Scientist: The target is the cold shock-like protein CspA from Burkholderiales: MGIGIVKWFNDAKGFGFIEPEEGGEDVFAHFSAIQMDGFRTLKQGSKVTFDLVQGPKGKLAQNIQLLEPRPPRAERSPRPPSASEPGTAAYAE

The starting minibinder is: SNGYRQLYRELSPAGEKEFKKYVKGMSAKEVKDYAADQLAKAKPYVERGHPKLKKLYNAAKKDPTKKAVVDFYIEFGDVQAQESFDEMDRRANQ

Structure prediction before any mutation:
């Protein structure tokens, strides 16, 4: 399991690169490897964890998850329960 | 390098398809806000002399329709990837 910072990620192409914190070559990140609901994307500068896989075309990140720093505020979570569930329509089916 | 260019070529259509679906689901306000953020990020690349990106950047800036924003951001991704691959090649040539 590796830790890195998103160097860049382009939503329209569905890929970017992660810069490992321990150094070394940048690691290719495809949206299909991101573990999240909805539109899978990474923000430049985000810290992530990932599994490094050496493929024939280069180093790839799999099982990519956001690693958020501990929030500085101790109040209620700034991330309320999702008001809209993934896959729930706002009105009639 | 060359392996990443092949991955880029093979995987770009899937990403573009998902992105088009994502933008299709946005309101006009969401598209406008999204475009403003991404245009700011693309400005240094436009200034480095990418004529196709500049054309699409200006179109999306003037009228941020869903189509204009999609076309712009696809080209922006192509430019980002090209510059990254060129940098990797430059390093490998040492």
């Amino acid at each position: 399991m590796g830790i890195g910072i998103v160097k860049w990620f382009n939503d329209a192409k569905g890929f970017g690169f992660i810069e490992p914190e321990e150094g070394g070559e940048d690691v290719f990140a495809h949206f299909s490897a991101i573990q999240m609901d909805g539109f899978r994307t990474l923000k430049q500068g985000s810290k992530v964890t990932f599994d490094l896989v050496q493929g024939p075309k280069g180093k790839l990140a799999q099982n990519i998850q956001l690693l958020e720093p501990r929030p500085p505020r101790a109040e209620r979570s700034p991330r309320p329960p999702s008001a809209s569930e993934p896959g729930t329509a706002a009105y009639a089916e | 390098s060359n392996g990443y260019r092949q991955l880029y070529r093979e995987l770009s259509p899937a990403g573009e398809k998902e992105f088009k679906k994502y933008v299709k689901g946005m309101s006009a306000k969401e598209v406008k806000d999204y475009a403003a953020d991404q245009l700011a990020k693309a400005k240094p690349y436009v200034e480095r002399g990418h004529p196709k990106l500049k054309k699409l950047y200006n179109a999306a800036k003037k009228d941020p329709t869903k189509k204009a924003v999609v076309d712009f951001y696809i080209e922006f991704g192509d430019v980002q990837a090209q510059e990254s691959f060129d940098e990797m090649d430059r390093r490998a040539n040492q």

Colleague: All structures and binding outcomes here are computed predictions, with no measured affinities behind them.

Scientist: What does the binder mutation p.Gly77Gln do in the first round?

Colleague: The predicted effect is negative, so the starting design remains the baseline. Gly77, in helix 4, only grazes target Asn10 and Lys13. Glutamine packs against target Asn10 and Ala12 and hydrogen bonds to Asn10 and the Asp11 backbone. But the binder shifts, and although its Tyr73 gains a hydrogen bond, Tyr34 and Gln80 lose theirs and Ala81 leaves target Phe15. Making room for a side chain here may cost more than it brings.

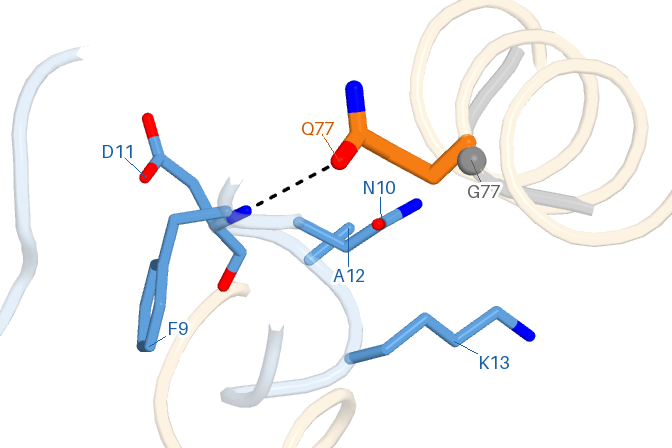
Binder p.Gly77Gln beside target Asn10, Asp11, Ala12 and Lys13, with the old residue gray, the new one orange and the target blue. Here and below, any dashes link polar atoms that lie close in one sampled model; a bond that most other predictions lack is treated as absent in the text.

Scientist: How about p.Ala40Glu, in helix 2?

Colleague: Predicted affinity rises, and Glu40 joins the baseline. Neither alanine nor glutamate makes lasting contact with the target, so the interface offers no explanation. An effect on the binder's own helix or overall charge is possible.

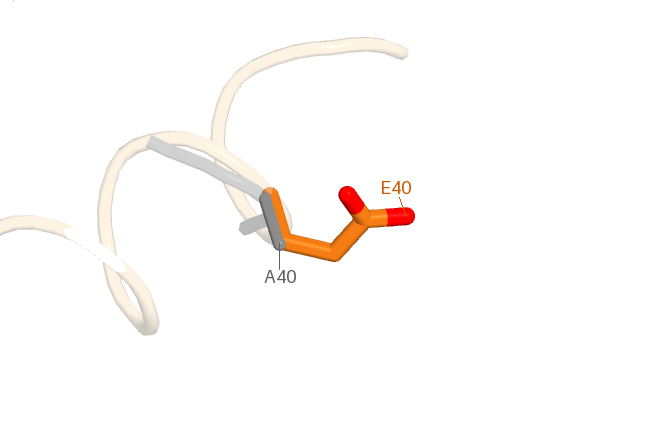
Binder p.Ala40Glu, with no target residue near enough to draw.

Scientist: The next round pairs p.Leu11Phe with p.Glu16Asp in helix 1.

Colleague: The pair is predicted to be deleterious and is dropped. Phenylalanine lies against target Phe28 and His30, as leucine does. Aspartate keeps glutamate's backbone hydrogen bond to target Ala12 and its salt bridge with Lys13. A bulkier ring or a shorter acid might fit less comfortably, but the unchanged partners don't identify a cause.

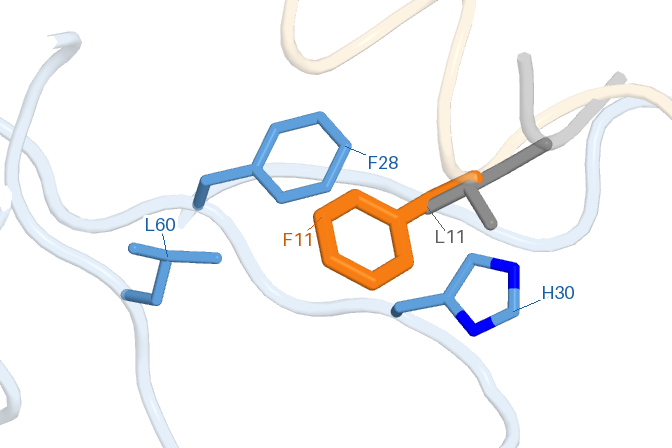
Binder p.Leu11Phe with target Phe28, His30 and Leu60.

Scientist: And p.Leu11Ile alone?

Colleague: That is predicted to be neutral, and the baseline keeps leucine. Isoleucine retains target Phe28 and His30 and also reaches Phe15. These aromatic strand residues seem equally content with either aliphatic side chain.

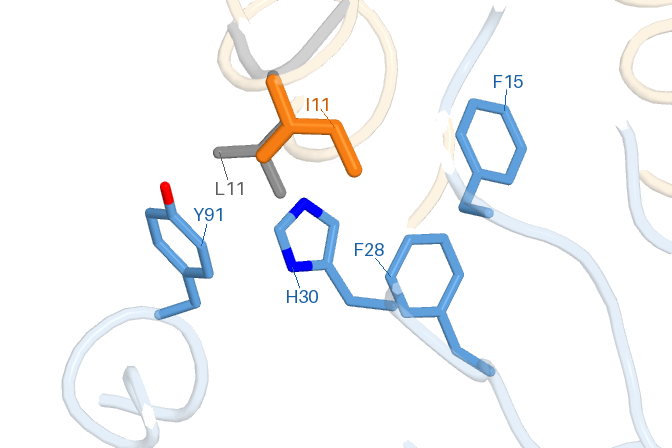
Binder p.Leu11Ile with target Phe15, Phe28, His30 and Tyr91.

Scientist: What happens with p.Phe19Lys?

Colleague: Predicted affinity falls sharply, so Phe19 stays. This helix 1 ring rests against target loop residues Asp11, Ala12 and Phe39. Lysine touches the same residues, but forms no salt bridge with Asp11. I infer that a flexible, charged chain is a poor substitute for a broad hydrophobic ring, even with the same neighbors.

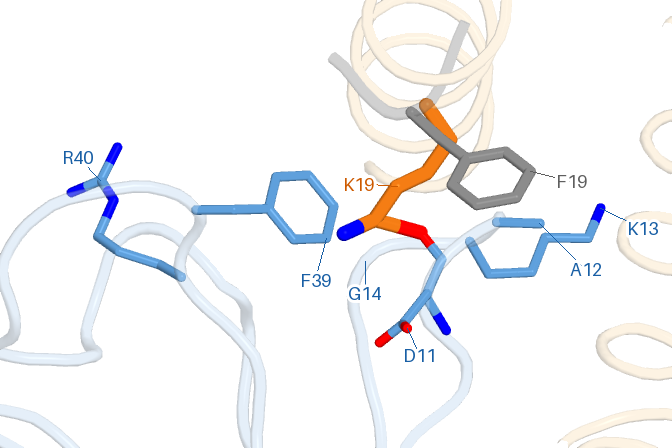
Binder p.Phe19Lys with target Asp11, Ala12 and Phe39.

Scientist: Next come p.Lys41Arg and p.Ala81Tyr together.

Colleague: They are expected to reduce affinity, and neither is kept. In helix 2, Lys41 just brushes target Gln44, whereas arginine packs against it and forms a hydrogen bond. In helix 4, tyrosine adds target Phe17 to alanine's contacts with Trp8 and Phe15. The ring may crowd that aromatic surface, though this round can't separate the mutations.

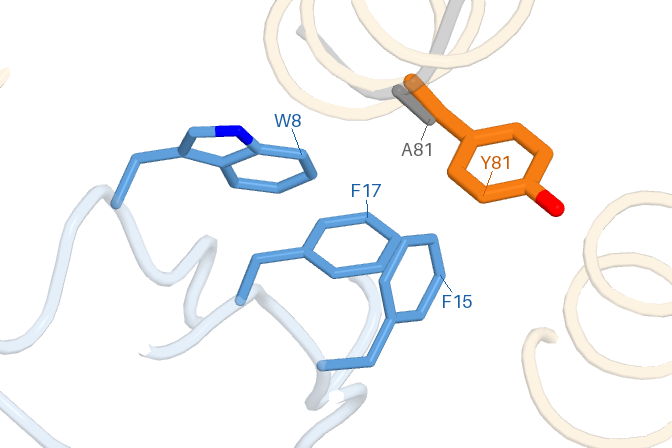
Binder p.Ala81Tyr with target Trp8, Phe15 and Phe17.

Scientist: What about p.Ser12Arg with p.Glu16Arg?

Colleague: The predicted effect is strongly negative, and the baseline stands. Ser12 makes only glancing contact with target Lys13 and Phe15, while Glu16 forms a salt bridge with Lys13. Both arginines put positive charge near that lysine, although the backbone bond from position 16 to target Ala12 survives. Repulsion is a plausible cause, with each arginine's share unknown.

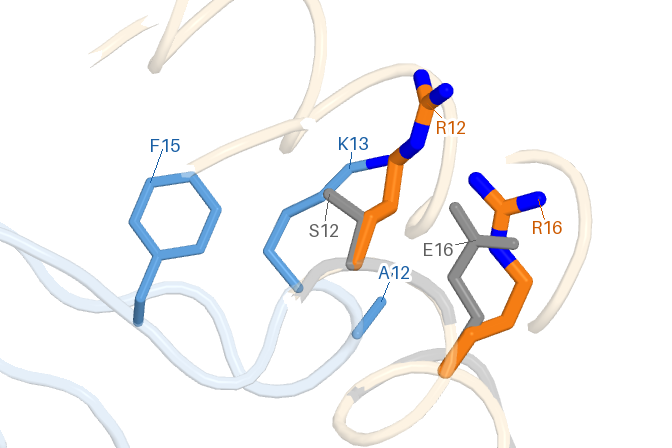
Binder p.Ser12Arg and p.Glu16Arg with target Ala12, Lys13 and Phe15.

Scientist: How does p.Leu7Lys fare?

Colleague: It is predicted to be harmless, but brings no gain and isn't adopted. Leu7, in helix 1, contacts target Phe28 and Lys57; lysine keeps only Phe28. Binder Gln6 also loses Lys57, and Tyr4 loses its bond to the target's Asp26 backbone. Lysine's hydrocarbon stem may cover Phe28 well enough.

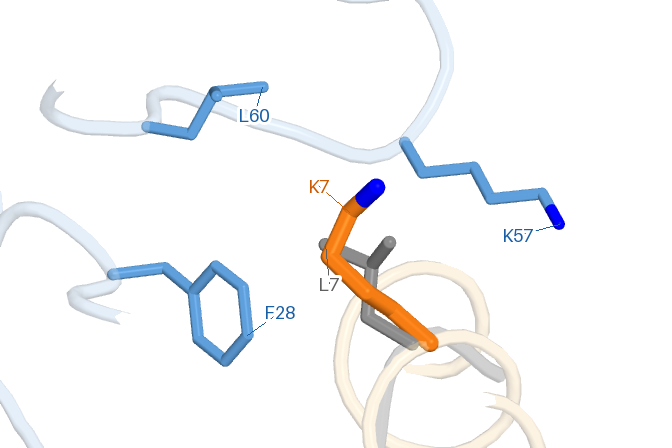
Binder p.Leu7Lys with target Phe28, Lys57 and Leu60.

Scientist: And p.Gly15Tyr, further along that helix?

Colleague: This mutation is predicted to be harmful, so glycine stays. Gly15 lightly touches target Asp11 through Gly14, plus Phe31. Tyrosine presses against all of these, reaches Phe39 and Arg40, and hydrogen bonds to the Arg40 backbone. The binder moves, gaining some packing elsewhere, but its Tyr4 loses target Phe17 and Asp26, and its Gln6 loses Lys57. The ring probably acts as a wedge, loosening the start of the helix.

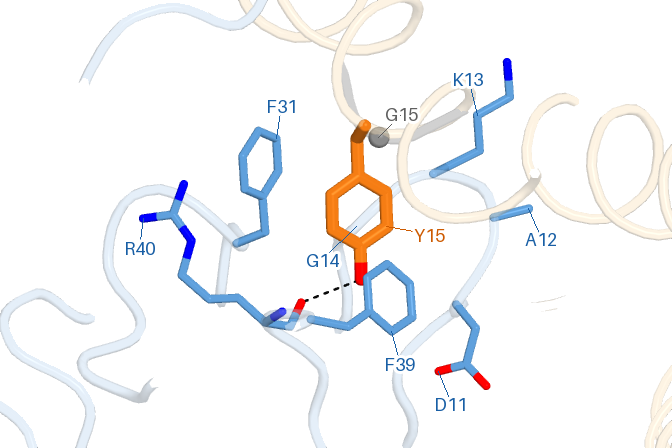
Binder p.Gly15Tyr with target Asp11 through Gly14, Phe31, Phe39 and Arg40.

Scientist: The next round combines p.Tyr34Trp and p.Ala81Pro.

Colleague: Predicted affinity falls, and both are set aside. Tyr34, in helix 2, hydrogen bonds to target Asp11, whereas tryptophan merely lies against it. Proline keeps alanine's contacts with target Trp8 and Phe15, but lacks the amide hydrogen that helix 4 would normally use. Either the lost bond or a strained helix could be responsible.

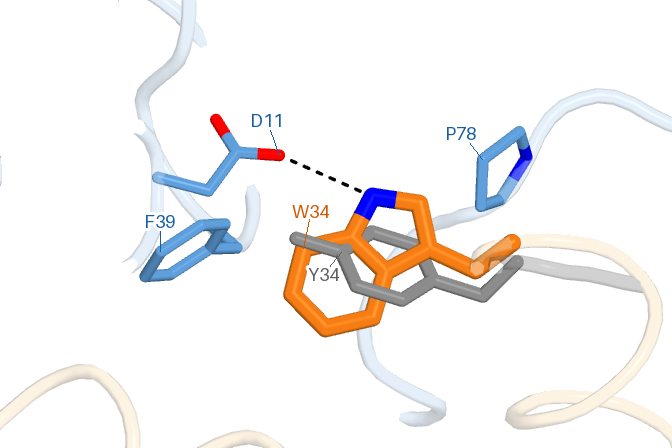
Binder p.Tyr34Trp with target Asp11, Phe39 and Pro78.

Scientist: What does p.Ser84Gln do?

Colleague: It is expected to enhance affinity, and Gln84 enters the baseline alongside Glu40. Ser84, in helix 4, hydrogen bonds to target Trp8 and packs against Trp8 and Phe17. Glutamine preserves all that and adds hydrogen bonds to target Lys7 and Asp26, while binder Tyr4 gives up its bond to the Asp26 backbone. A longer side chain whose amide both donates and accepts seems well suited to these oppositely charged neighbors.

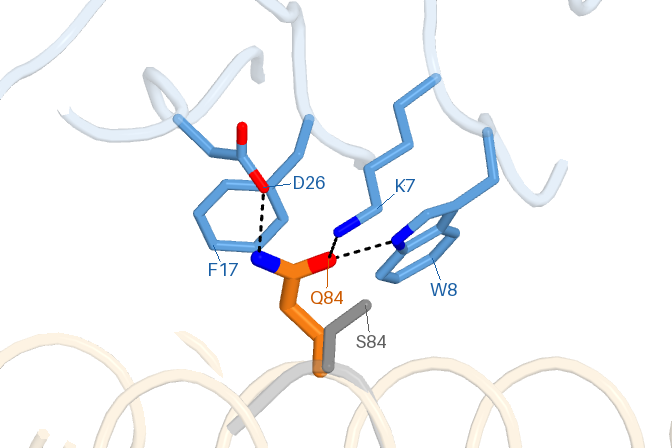
Binder p.Ser84Gln with target Lys7, Trp8, Phe17 and Asp26.

Scientist: From there, what about p.Leu7Asp with p.Gln84Tyr?

Colleague: Their predicted effect is negative, leaving the baseline as it is. Asp7 forms a salt bridge with target Lys57 but abandons Phe28. Tyr84 packs against target Lys7, Trp8 and Phe17, yet of glutamine's hydrogen bonds it retains only the one to Asp26. Binder Tyr4 also loses its backbone bond to Lys57, and Tyr73 loses some packing. Uncovering Phe28 may matter, but the mutations are confounded.

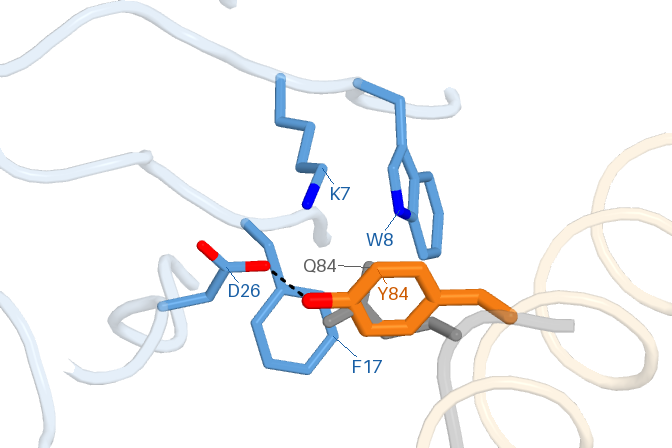
Binder p.Gln84Tyr with target Lys7, Trp8, Phe17 and Asp26.

Scientist: Back at position 77, how does p.Gly77Asn compare?

Colleague: Asparagine is predicted to be deleterious, so Gly77 remains. Where glycine hardly touches the target, it packs and hydrogen bonds with Asn10 and Ala12. Meanwhile binder Tyr73 loses its packing and backbone bond with Asn10. As with glutamine, the new contacts displace existing ones, suggesting that this spot needs to stay open.

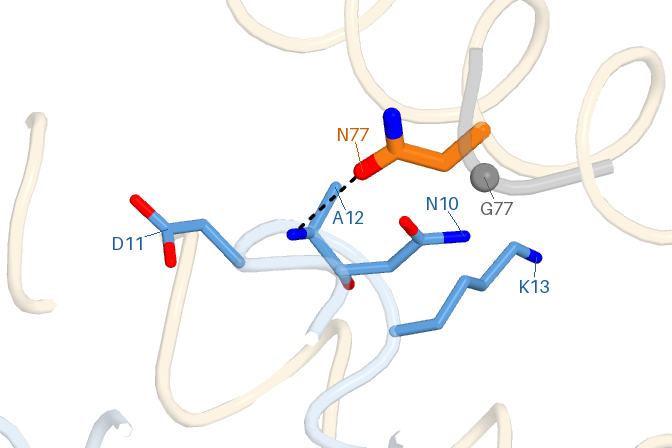
Binder p.Gly77Asn with target Asn10, Asp11, Ala12 and Lys13.

Scientist: Suppose p.Gln84Tyr comes with p.Tyr22Trp instead.

Colleague: That combination is predicted to be neutral and isn't carried forward. In helix 1, tryptophan keeps tyrosine's contact with target Phe39 and adds the target's Pro80. Tyr84 again packs well but loses the hydrogen bonds to target Lys7 and Trp8, and other contacts are traded around the interface. Tyr84 can thus be tolerated, which casts suspicion on Asp7 earlier, unless Trp22 is compensating here.

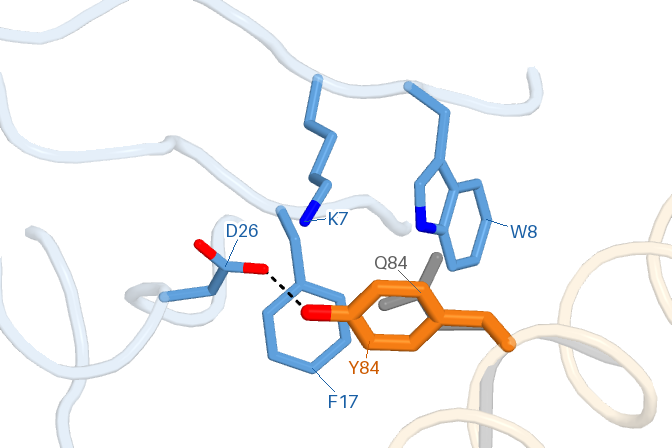
Binder p.Gln84Tyr with target Lys7, Trp8, Phe17 and Asp26.

Scientist: What about p.Ala81Ile by itself?

Colleague: It is expected to reduce affinity, and alanine is retained. In this baseline Ala81 touches target Phe15. Isoleucine also reaches Trp8 and Phe17, but binder Phe85 loses its contact with Phe17. Along with the tyrosine and proline rounds, this suggests that a small, helix-friendly residue fits best.

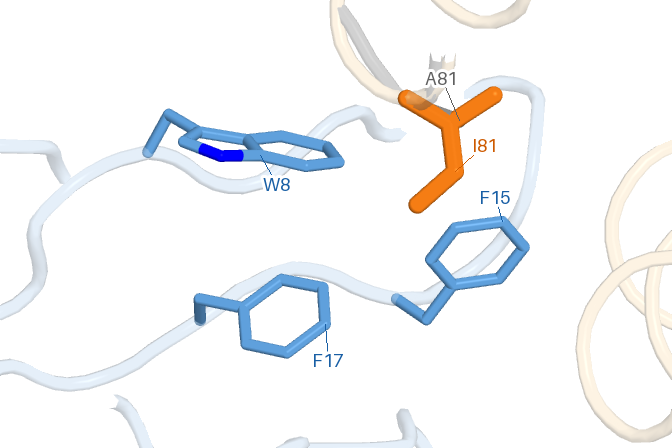
Binder p.Ala81Ile with target Trp8, Phe15 and Phe17.

Scientist: The next round brings p.Arg9Glu and p.Tyr73Met.

Colleague: The predicted effect is strongly positive, and both join the baseline. Position 9, in helix 1, has no persistent target contact with either residue. In helix 4, methionine keeps the backbone hydrogen bond to target Asn10 but gives up tyrosine's packing against Asn10, Asp11 and Ala12. The contacts don't account for the gain. Relief of crowding or a better charge balance could contribute, and neither mutation can take the credit alone.

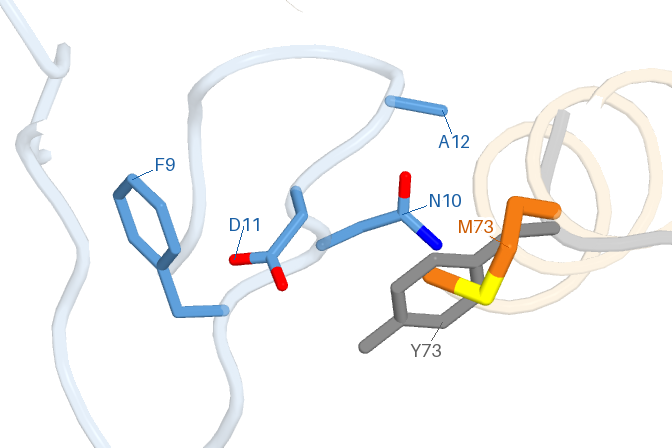
Binder p.Tyr73Met with target Phe9, Asn10, Asp11 and Ala12.

Scientist: How does p.Tyr4Met do on that baseline?

Colleague: Predicted affinity is about unchanged, and Tyr4 stays. Near the start of helix 1, tyrosine packs against target Phe17, Phe28 and Gly58 and hydrogen bonds to the backbone of Lys57 and Lys59. Methionine keeps only the Phe28 and Gly58 contacts, so nonpolar coverage there may be enough.

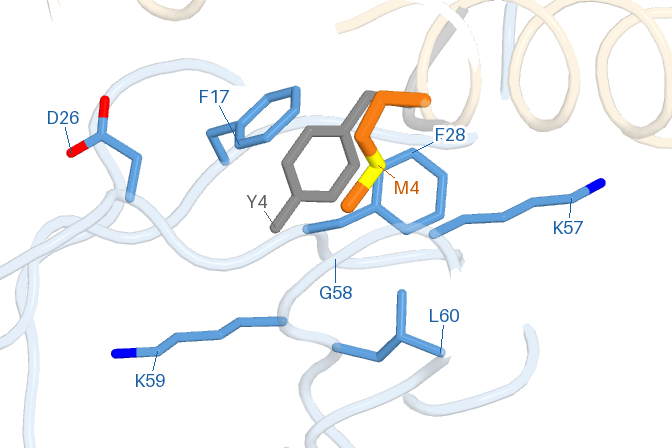
Binder p.Tyr4Met with target Phe17, Phe28, Lys57, Gly58 and Lys59.

Scientist: And p.Glu16Phe?

Colleague: It is predicted to be neutral, so the baseline keeps glutamate. The salt bridge with target Lys13 disappears, while the backbone bond to Ala12 persists. Elsewhere, binder Ala14 meets target Phe31, and binder Glu87 comes near the like-charged target Asp26. The salt bridge looks dispensable, so the earlier arginine pair more likely suffers from added charge or bulk than from losing it.

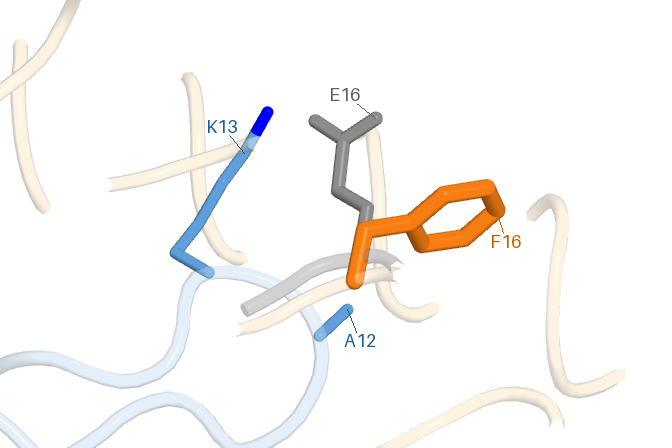
Binder p.Glu16Phe with target Ala12 and Lys13.

Scientist: Which design comes out best overall?

Colleague: The one carrying p.Arg9Glu, p.Ala40Glu, p.Tyr73Met and p.Ser84Gln. Its predicted affinity is far above the starting design's, and its interface is modelled with confidence. The sequence is: SNGYRQLYEELSPAGEKEFKKYVKGMSAKEVKDYAADQLEKAKPYVERGHPKLKKLYNAAKKDPTKKAVVDFMIEFGDVQAQEQFDEMDRRANQ

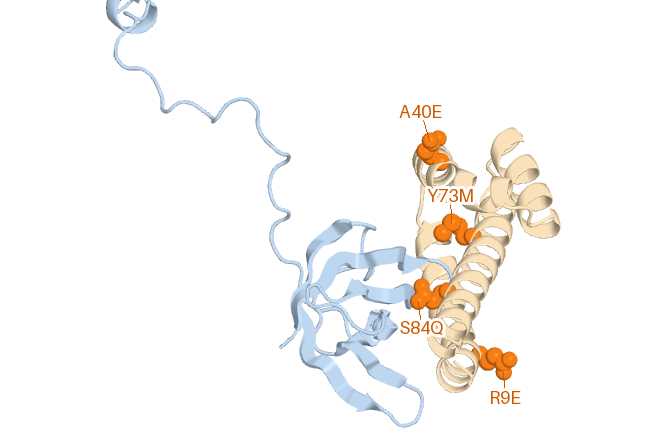
The final complex, with the target pale blue, the binder pale orange and the side chains that differ from the start as orange spheres.

Scientist: So what does this target want from a binder?

Colleague: The predictions favor nonpolar coverage of its exposed aromatic residues. Binder Tyr4, Leu7 and Leu11 cover target Phe28, with some latitude in side chain. Binder Tyr8 and Ala81 meet Phe15, Phe85 and Met88 meet Phe17, and Tyr22 meets Phe39. At binder position 19, against target Asp11 and Ala12, phenylalanine is strongly preferred to lysine.

Around that surface, they favor glutamine at binder position 84, hydrogen bonding to target Lys7, Trp8 and Asp26. Binder Tyr34 bonds to target Asp11, and Met73 and Gln80 to Asn10. Binder acids face the target's lysines: Glu10 at Lys57, Glu87 at Lys7, and Glu16 and Asp78 at Lys13, though Glu16 is replaceable. Glu40 and the pairing of Glu9 with Met73 are favored for reasons the contacts leave open.

The predictions argue against placing arginines beside target Lys13 and against enlarging binder Gly15, Gly77 or Ala81. At those small positions, extra contacts repeatedly come with lower predicted affinity, apparently because they disturb the neighbors' fit.